Reading a nanobody interface, substitution by substitution

The target is an MPN domain-containing protein from Novosphingobium, possibly just one domain of it: MAAFGSIGSVLGAPPSALARVLDDPDLIDRLGVARAAVMEGLSEQVQRIRFDLTDFSLQQWVVGLFKGLRRERIHLALLDADRRLIFDEPLAEGSLDRVAGNLRKLVGRAIGLDAGAVVLMHNHPSGDVRPSSEDIAATRRISFLLANIDLALEDHLVVADNAIFSMRQANML

The starting binder is a nanobody of 115 residues: QVQLQESGGGLVQPGGSLRLSCAASGSTISDYILGWYRQPPGKQREWVATINTRGSTHYADSVKGRFAISRDNAKNTVYLQMNDLKPEDTAVYYCNARFLINQSWGQGTQVTVSS

In silico complex, binder last:
Amino acid sequence: MAAFGSIGSVLGAPPSALARVLDDPDLIDRLGVARAAVMEGLSEQVQRIRFDLTDFSLQQWVVGLFKGLRRERIHLALLDADRRLIFDEPLAEGSLDRVAGNLRKLVGRAIGLDAGAVVLMHNHPSGDVRPSSEDIAATRRISFLLANIDLALEDHLVVADNAIFSMRQANML
Amino acid sequence: QVQLQESGGGLVQPGGSLRLSCAASGSTISDYILGWYRQPPGKQREWVATINTRGSTHYADSVKGRFAISRDNAKNTVYLQMNDLKPEDTAVYYCNARFLINQSWGQGTQVTVSS
């Protein structure tokens, strides 16, 4: 516990990090199962709710998607016409430029599920929640391309540790 | 809600050093991303440095190699060591703490670099 600082940090730690401070493989496995159960419960709580960043369960779900990851991952969320969350999945690993250069998967999911809006999320393993200039430029390019096919980019969220940065709230979209 | 109070600002000659402190109360800072921002006279507030929950640090290009951010979770305090200060470092410096979507700001401390 001291090495991680909280129960949340323990539950979010990858098995290799836990193995450095715990000498109990069965406990490490049980902590992984507990983490999965917590994420399942959060996912159930946020399904079909309106996408509203003041909602604590939504914020916890967003942070939880990236807990323990050591590399950048881009996550897609789709909203219906009433801005309710209807679908989410990992979209890509690595830079946002790769998504901006090939929107086929994103657009195919959105059209197939009759989505009205898209939320992009990604993490900064460095711990810096601020988007880079490249993140901002790529996000604006994606927003422009989606608007041409009547899809709104509702927001782009950057996650670092326990913090969320909303590009919409920062007037970067 | 965490409350933040900066201290350690003042007048210093070019090439000098200052250490800013930011004491937190109302919550422990261990789960927070902490940072320093500054607002030069007549300009918008700009980012200076960030330190994450694991101690990793990041800096604006204008201060890299001269400034060092650190945290002491046991004292509930974040620091900014400023070395080789230049007149363009003159600003009100603000401490910032982020948790989830929310952020908190201190009242600011004035740093003036002048001969």
């Amino acid at each position: 516990m001291a090495a991680f600082g909280s129960i949340g940090s323990v539950l979010g730690a990858p098995p290799s990090a836990l193995a450095r401070v715990l000498d109990d493989p069965d406990l490490i496995d049980r902590l992984g199962v507990a983490r999965a159960a917590v994420m399942e419960g959060l996912s159930e709580q946020v399904q079909r709710i309106r996408f509203d960043l003041t909602d604590f369960s939504l914020q916890q779900w967003v942070v939880g998607l990236f807990k323990g990851l050591r590399r950048e991952r881009i996550h897609l969320a789709l909203l219906d016409a009433d801005r309710r969350l209807i679908f989410d999945e990992p979209l890509a690993e690595g830079s946002l430029d790769r998504v901006a250069g090939n929107l086929r998967k994103l657009v195919g999911r959105a059209i197939g599920l009759d989505a009205g809006a898209v939320v992009l999320m990604h993490n900064h393993p460095s711990g810096d929640v601020r988007p880079s200039s490249e993140d901002i430029a790529a996000t604006r390019r994606i927003s422009f391309l989606l608007a041409n096919i009547d899809l709104a980019l509702e927001d782009h969220l950057v996650v670092a540790d326990n913090a969320i940065f909303s590009m919409r709230q920062a007037n970067m979209l | 809600q965490v409350q933040l109070q900066e201290s350690g600002g003042g007048l210093v000659q070019p090439g000098g050093s200052l250490r800013l402190s930011c004491a937190a109360s109302g919550s422990t800072i261990s789960d927070y991303i902490l940072g320093w921002y500054r607002q030069p006279p007549g300009k918008q507030r700009e980012w200076v440095a960030t330190i994450n929950t694991r101690g990793s640090t990041h800096y604006a290009d204008s201060v890299k190699g001269r400034f060092a951010i650190s945290r002491d979770n046991a004292k509930n305090t974040v620091y900014l060591q400023m070395n080789d200060l230049k007149p363009e470092d003159t600003a009100v410096y603000y401490c910032n703490a982020r948790f989830l979507i929310n952020q908190s700001w201190g009242q600011g401390t004035q740093v003036t670099v002048s001969s």

Numbering runs sequentially along each chain, not by an antibody scheme. Every structure and binding verdict here comes from computation, and nothing has been measured.

The site spans the target's loop from P125 to R130, a turn at D161 and N162 leading into a strand, and a helix bearing F56 and Q59. The binder's CDR1 meets the turn, its CDR2 reaches both loop and turn, and its CDR3 lies between strand and helix. Each candidate is built from the working design, the best so far, and compared with it.

1. The first candidate carries D31H and N52Y. Binder D31 hydrogen-bonds through its backbone to target N162, while N52 bonds to the backbone of target S126 and rests on G127. Are these substitutions predicted to help, hinder, or neither? They hinder, severely. No reliable pose emerges, so there are no new contacts to read. Tyrosine may be too bulky beside the loop, but either change could be responsible.

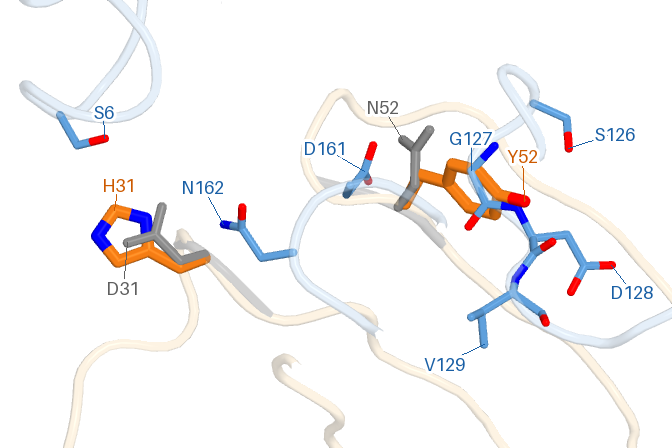
N52Y and D31H, laid onto the earlier pose near target S126, G127 and N162, with old side chains gray, new ones orange and target residues blue. Here and below, any dashes link polar atoms that lie close in one sampled model; the description keeps to bonds found in a majority of the models.

2. Take I33L with T53S. Binder I33 lies against target A160, D161 and A163, and T53 touches and hydrogen-bonds to D161. True or false: this candidate and the working design should bind about equally? False; it is predicted to bind better, and becomes the working design. L33 adds target G127 to its neighbors, and S53 keeps the bonds to D161. Binder H58 takes over from N52 in bonding to target S126. Slightly reshaped side chains may settle better between loop and turn, though neither can be credited alone.

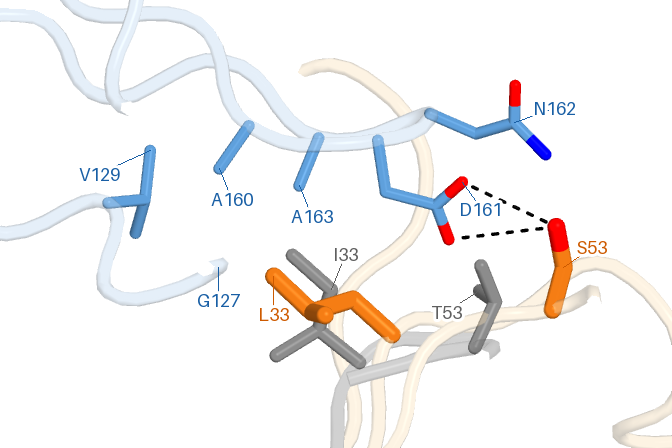
I33L and T53S beside target G127, A160, D161 and A163.

3. Next come D31S and T50I. Binder D31 has its backbone bond to target N162, and T50 sits against target G127. Would predicted binding suffer? Yes, it would, so the working design stands. S31 preserves the bond, but I50 contacts target D128 instead, and binder L33 trades target A160 and D161 for V129. The larger isoleucine may nudge the binder away from its seat on the turn.

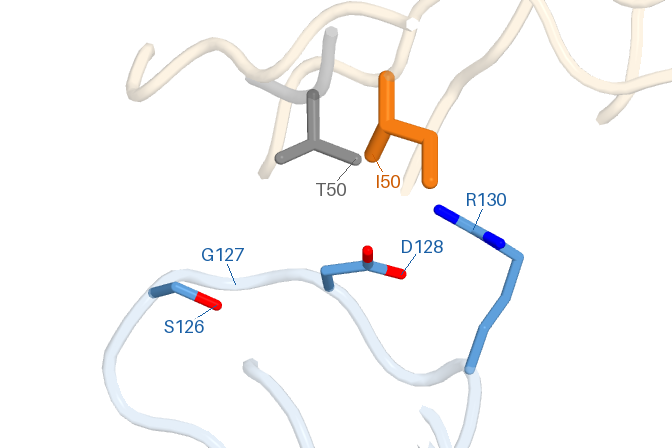
T50I beside target G127 and D128.

4. This candidate combines Y32Q, L33A and F99L. Binder Y32 only grazes target D161, L33 nestles among target G127, A160, D161 and A163, and F99 leans on target N162. What is your verdict on predicted binding: help, hindrance, or neither? A major hindrance, and the candidate is dropped. The binder cannot be placed with confidence. All three side chains shrink, plausibly removing too much of the surface that fits the target.

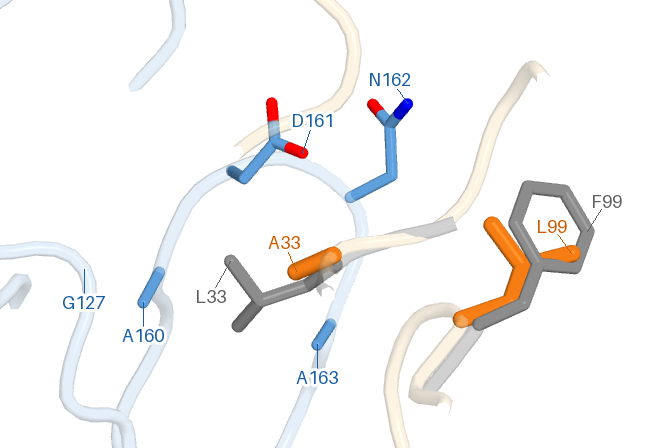
L33A and F99L, laid onto the earlier pose near target A160, N162 and A163.

5. Consider Y32V, R54W and L100Q. Binder Y32 brushes target D161, and R54 now just skims target G12, A13 and P14. L100 rests on target F56 and Q59 and makes backbone-to-backbone hydrogen bonds with N162 and I164. Is it true that predicted binding stays about the same? No; it is far worse, and nothing is kept. W54 spreads over the target's N-terminal stretch, and Q100 retains leucine's contacts, but binder H58 loses its bond to target S126. A polar amide probably suits target F56 poorly, and the added contacts evidently do not compensate.

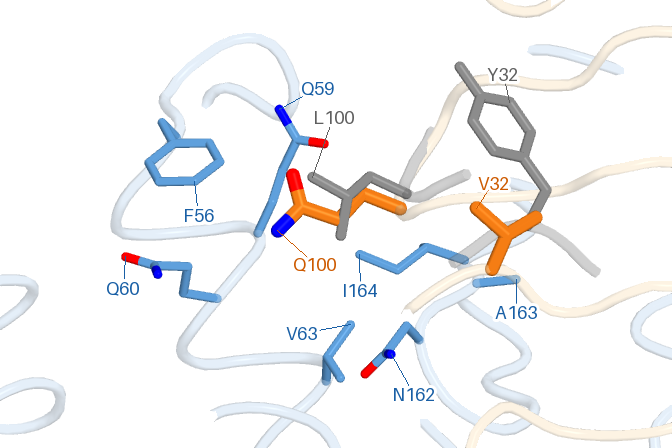
L100Q and Y32V, with target F56, Q59, N162 and I164.

6. Suppose we make D31E and R98P. Binder D31 bonds to target N162, and R98 lies along target V129 and A163. Would binding be expected to suffer? Yes, badly, and the pair is discarded. The prediction settles on no dependable pose. Proline restricts the backbone and lacks an amide hydrogen, so it may distort CDR3 just before the stretch that pairs with the target's strand.

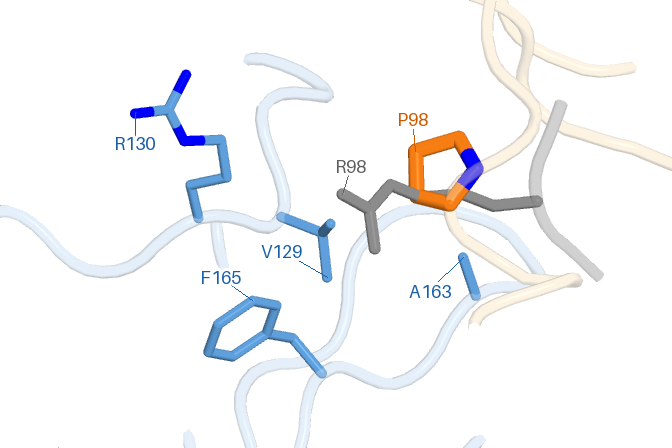
R98P, laid onto the earlier pose near target V129 and A163.

7. Here the substitutions are Y32K, L33V and L100Q. Binder Y32 is at the fringe of target D161, L33 fits between loop and turn, and L100 touches target F56 and Q59. Does the prediction call this a help, a hindrance, or neither? A large hindrance, so the working design stays. The pose is too uncertain to inspect. Shortening position 33 while making position 100 polar may weaken two patches at once.

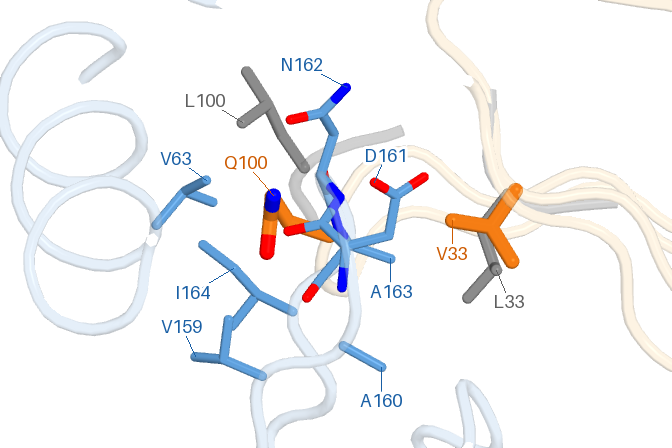
L100Q and L33V, laid onto the earlier pose near target V63, A160, N162 and I164.

8. Now try F99W and L100K. Binder F99 contacts target N162, and L100 meets the helix at target F56 and Q59. True or false: predicted binding is roughly unchanged? False; it is much worse, and both are set aside. No trustworthy pose results. Lysine brings a charge to a partly hydrophobic surface, and tryptophan may crowd the turn, but their effects cannot be separated.

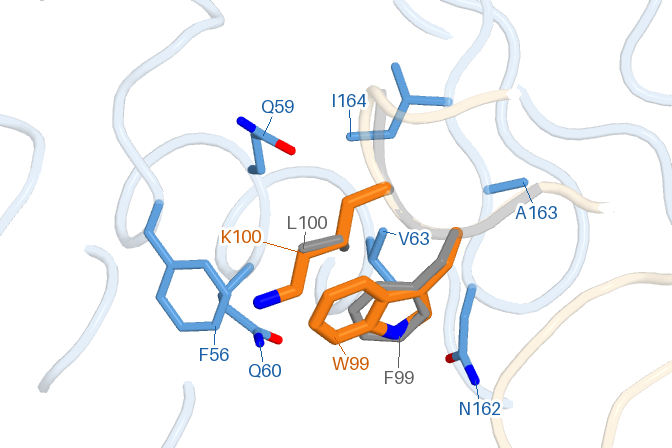
L100K and F99W, laid onto the earlier pose near target F56, Q59 and N162.

9. This candidate has R98I and I101L. Binder R98 touches target V129 and A163, while I101 contacts target Q59, I164 and Q169 and bonds through its backbone to Q59. Would modelled binding suffer? Yes, and neither is carried forward. I98 retains only target A163, and L101 exchanges target Q169 for L53. Isoleucine probably lacks the reach of arginine, whose long side chain offers packing surface as well as charge.

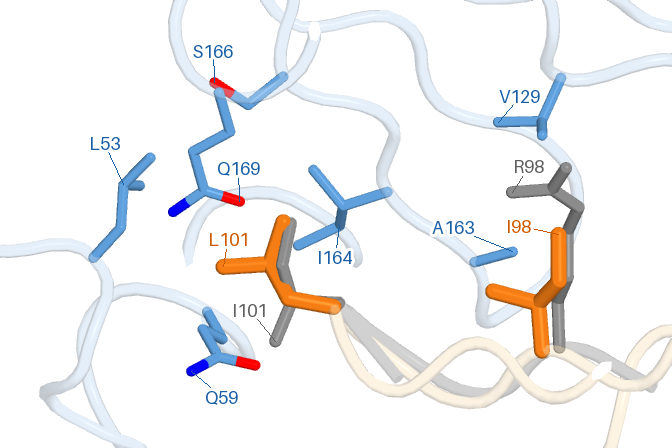
I101L and R98I among target L53, Q59, V129, A163 and Q169.

10. Next are Y32I, L33P and L100P. Binder Y32 scarcely meets target D161, L33 covers target A160 and its neighbors, and L100 pairs its backbone with target N162 and I164. Help, hindrance, or neither for predicted binding? A severe hindrance, leaving the working design in place. No convincing pose is found. Proline at 100 cannot donate a backbone hydrogen bond, which likely disrupts the pairing, and proline at 33 may strain CDR1.

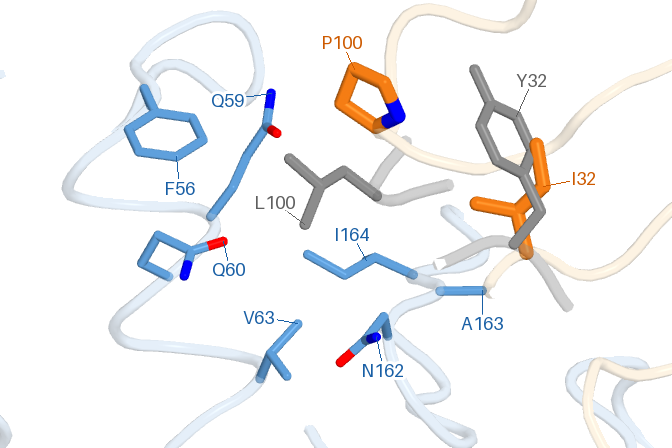
L100P and Y32I, with target F56, Q59, N162 and I164.

11. Consider F99Y with L100G. Binder F99 rests on target N162, and L100 supplies both backbone bonds and side-chain contact with target F56 and Q59. Is it true that the two designs should bind about equally? No; the candidate is predicted to bind worse and is rejected. Y99 still touches target N162, and G100 keeps the backbone bonds but loses the helix. This suggests that backbone pairing needs a side chain's support.

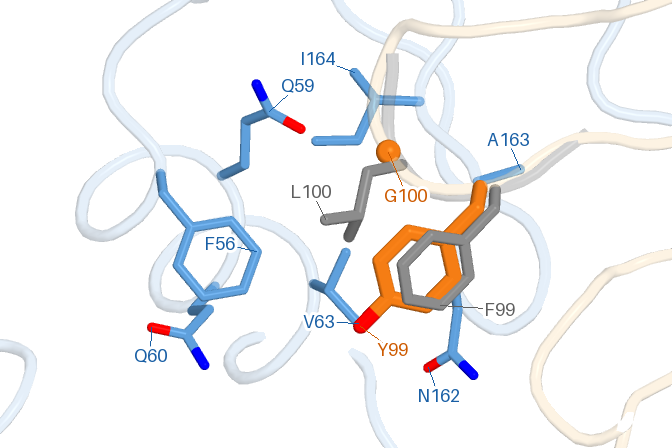
L100G and F99Y beside target F56, Q59, N162 and I164.

12. This time we make S53G, L100F and I101L. Binder S53 hydrogen-bonds to target D161, L100 touches target F56 and Q59, and I101 reaches target Q59, I164 and Q169. Would binding suffer in the prediction? Yes, so none is adopted here. F100 extends to target Q60, V63 and N162, but G53 loses its bonds to D161, and L101 again swaps Q169 for L53. Those losses may outweigh the ring's broader contact and a salt bridge gained between binder R54 and target D161.

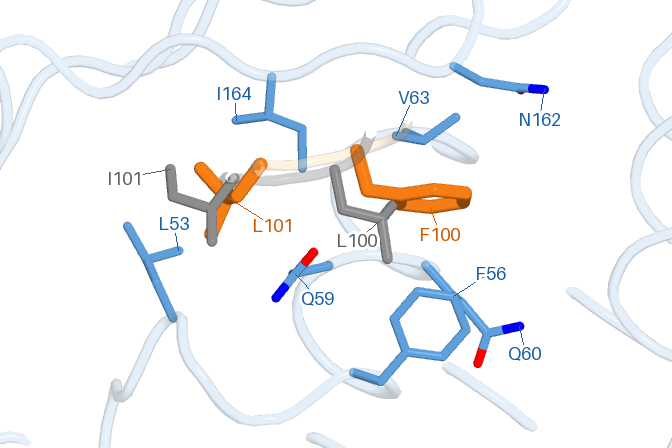
L100F and I101L among target L53, F56, Q59, Q60 and V63.

13. Take F99L and L100R. Binder F99 sits on target N162, and L100 on target F56 and Q59. Would you call the predicted effect helpful, harmful, or neither? Very harmful, and the working design is retained. R100 adds a hydrogen bond to target Q59, but binder I101 loses its own bond to Q59 and its contact with Q169, while L99 hardly reaches N162. One new bond seems poor compensation for disturbing its neighbors.

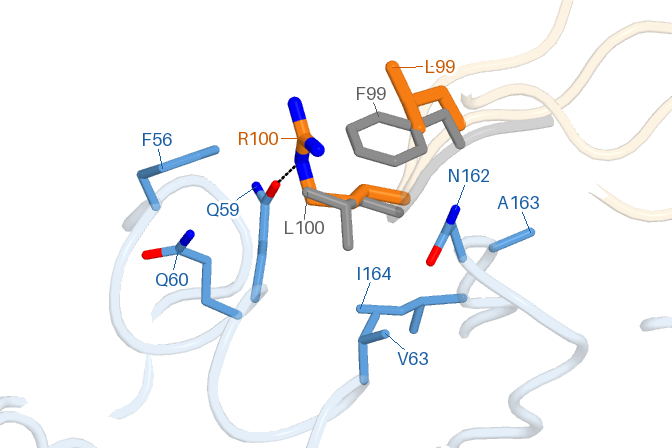
L100R and F99L beside target F56, Q59 and N162.

14. Here we have L33W, R54K and L100I. Binder L33 lies between target G127 and the turn, R54 skims target G12 to P14, and L100 meets the helix. True or false: expected binding is about equal? False; it is far worse, and all three are dropped. With no credible pose, the cause is uncertain. Tryptophan may overfill position 33, or isoleucine's branch near the backbone may fit position 100 poorly.

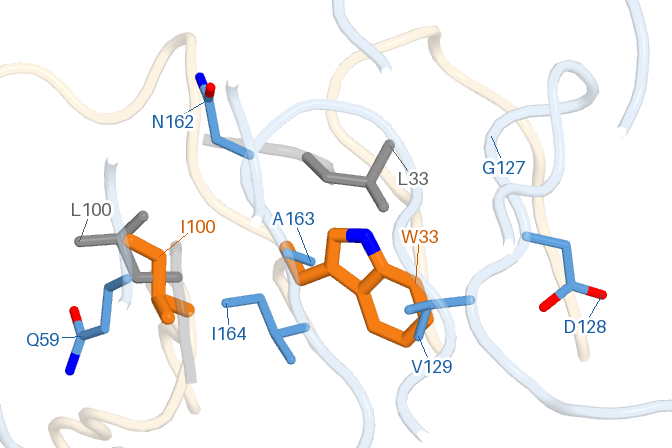
L100I and L33W, with target Q59, G127, V129 and A163.

15. This candidate carries T28S, L33Y and Q103E. Binder T28 and Q103 make no lasting target contact, while L33 touches target G127, A160, D161 and A163. Would predicted binding suffer? No, it would improve, and all three enter the working design. Y33 rests on target D128, V129 and A163, hydrogen-bonding to D128 and the backbone of V129. The pose shifts: binder N52 and R54 engage target D161, and D31 releases N162. Tyrosine's ring and hydroxyl plausibly suit this partly polar loop, although the other substitutions, still out of contact, could contribute indirectly.

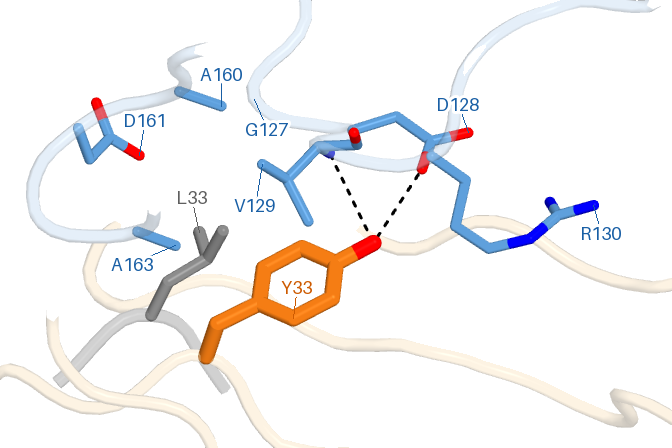
L33Y beside target D128, V129 and A163.

16. Now consider S56R and L100F. Binder S56 hydrogen-bonds to the backbone of target S126, and L100 contacts target F56 and Q59 while pairing with the strand. Are they predicted to help, hinder, or neither? They help, and both are kept. R56 only brushes target P125 and S126, and binder F99 leaves N162. F100 preserves the pairing and covers target F56, Q59, Q60, V63 and N162. The ring likely fills this surface better than leucine, though it is never tested alone, and candidate 12 suggests that its company matters.

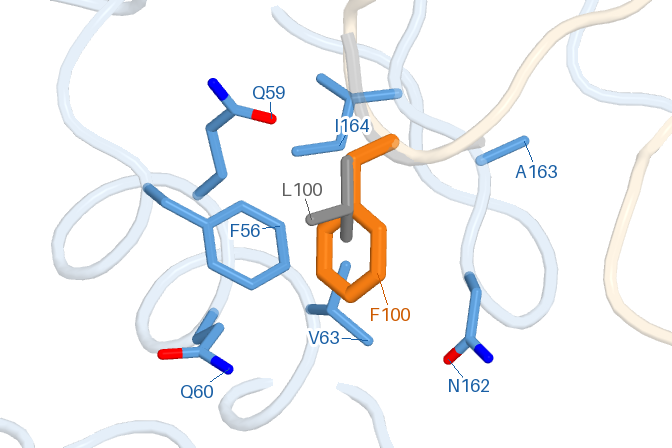
L100F among target F56, Q59, Q60, V63 and N162.

The best design overall carries T28S, I33Y, T53S, S56R, L100F and Q103E. It has a confidently modelled interface and is predicted to bind far better than the start.

Its sequence is: QVQLQESGGGLVQPGGSLRLSCAASGSSISDYYLGWYRQPPGKQREWVATINSRGRTHYADSVKGRFAISRDNAKNTVYLQMNDLKPEDTAVYYCNARFFINESWGQGTQVTVSS

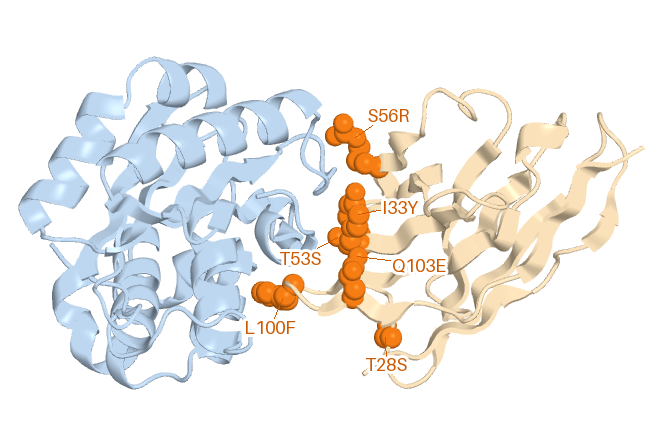
The whole final complex, with the target pale blue, the binder pale orange, and side chains that differ from the start as orange spheres.

What does this target want? The predictions favor a CDR3 that pairs its backbone at position 100 with target N162 and I164 and sets a large hydrophobic side chain, here phenylalanine, against target F56, Q59, Q60 and V63. Around it, they favor keeping the binder's long R98 by target A163, aromatic F99 by target F56, and I101 against target Q59, I164 and Q169.

At binder position 33, they favor tyrosine, which both packs and hydrogen-bonds at target D128 and V129. Target D161 appears to want polar or positive partners, supplied by binder N52 and R54, while binder W47 and H58 lie along the loop.

The predictions discourage proline at binder positions 33, 98 and 100, glycine at 53 or 100, polar or charged side chains at 100, very small residues or tryptophan at 33, and extra bulk at 50 or 52. Every substitution was tried alongside others, so these preferences remain inferences from combinations.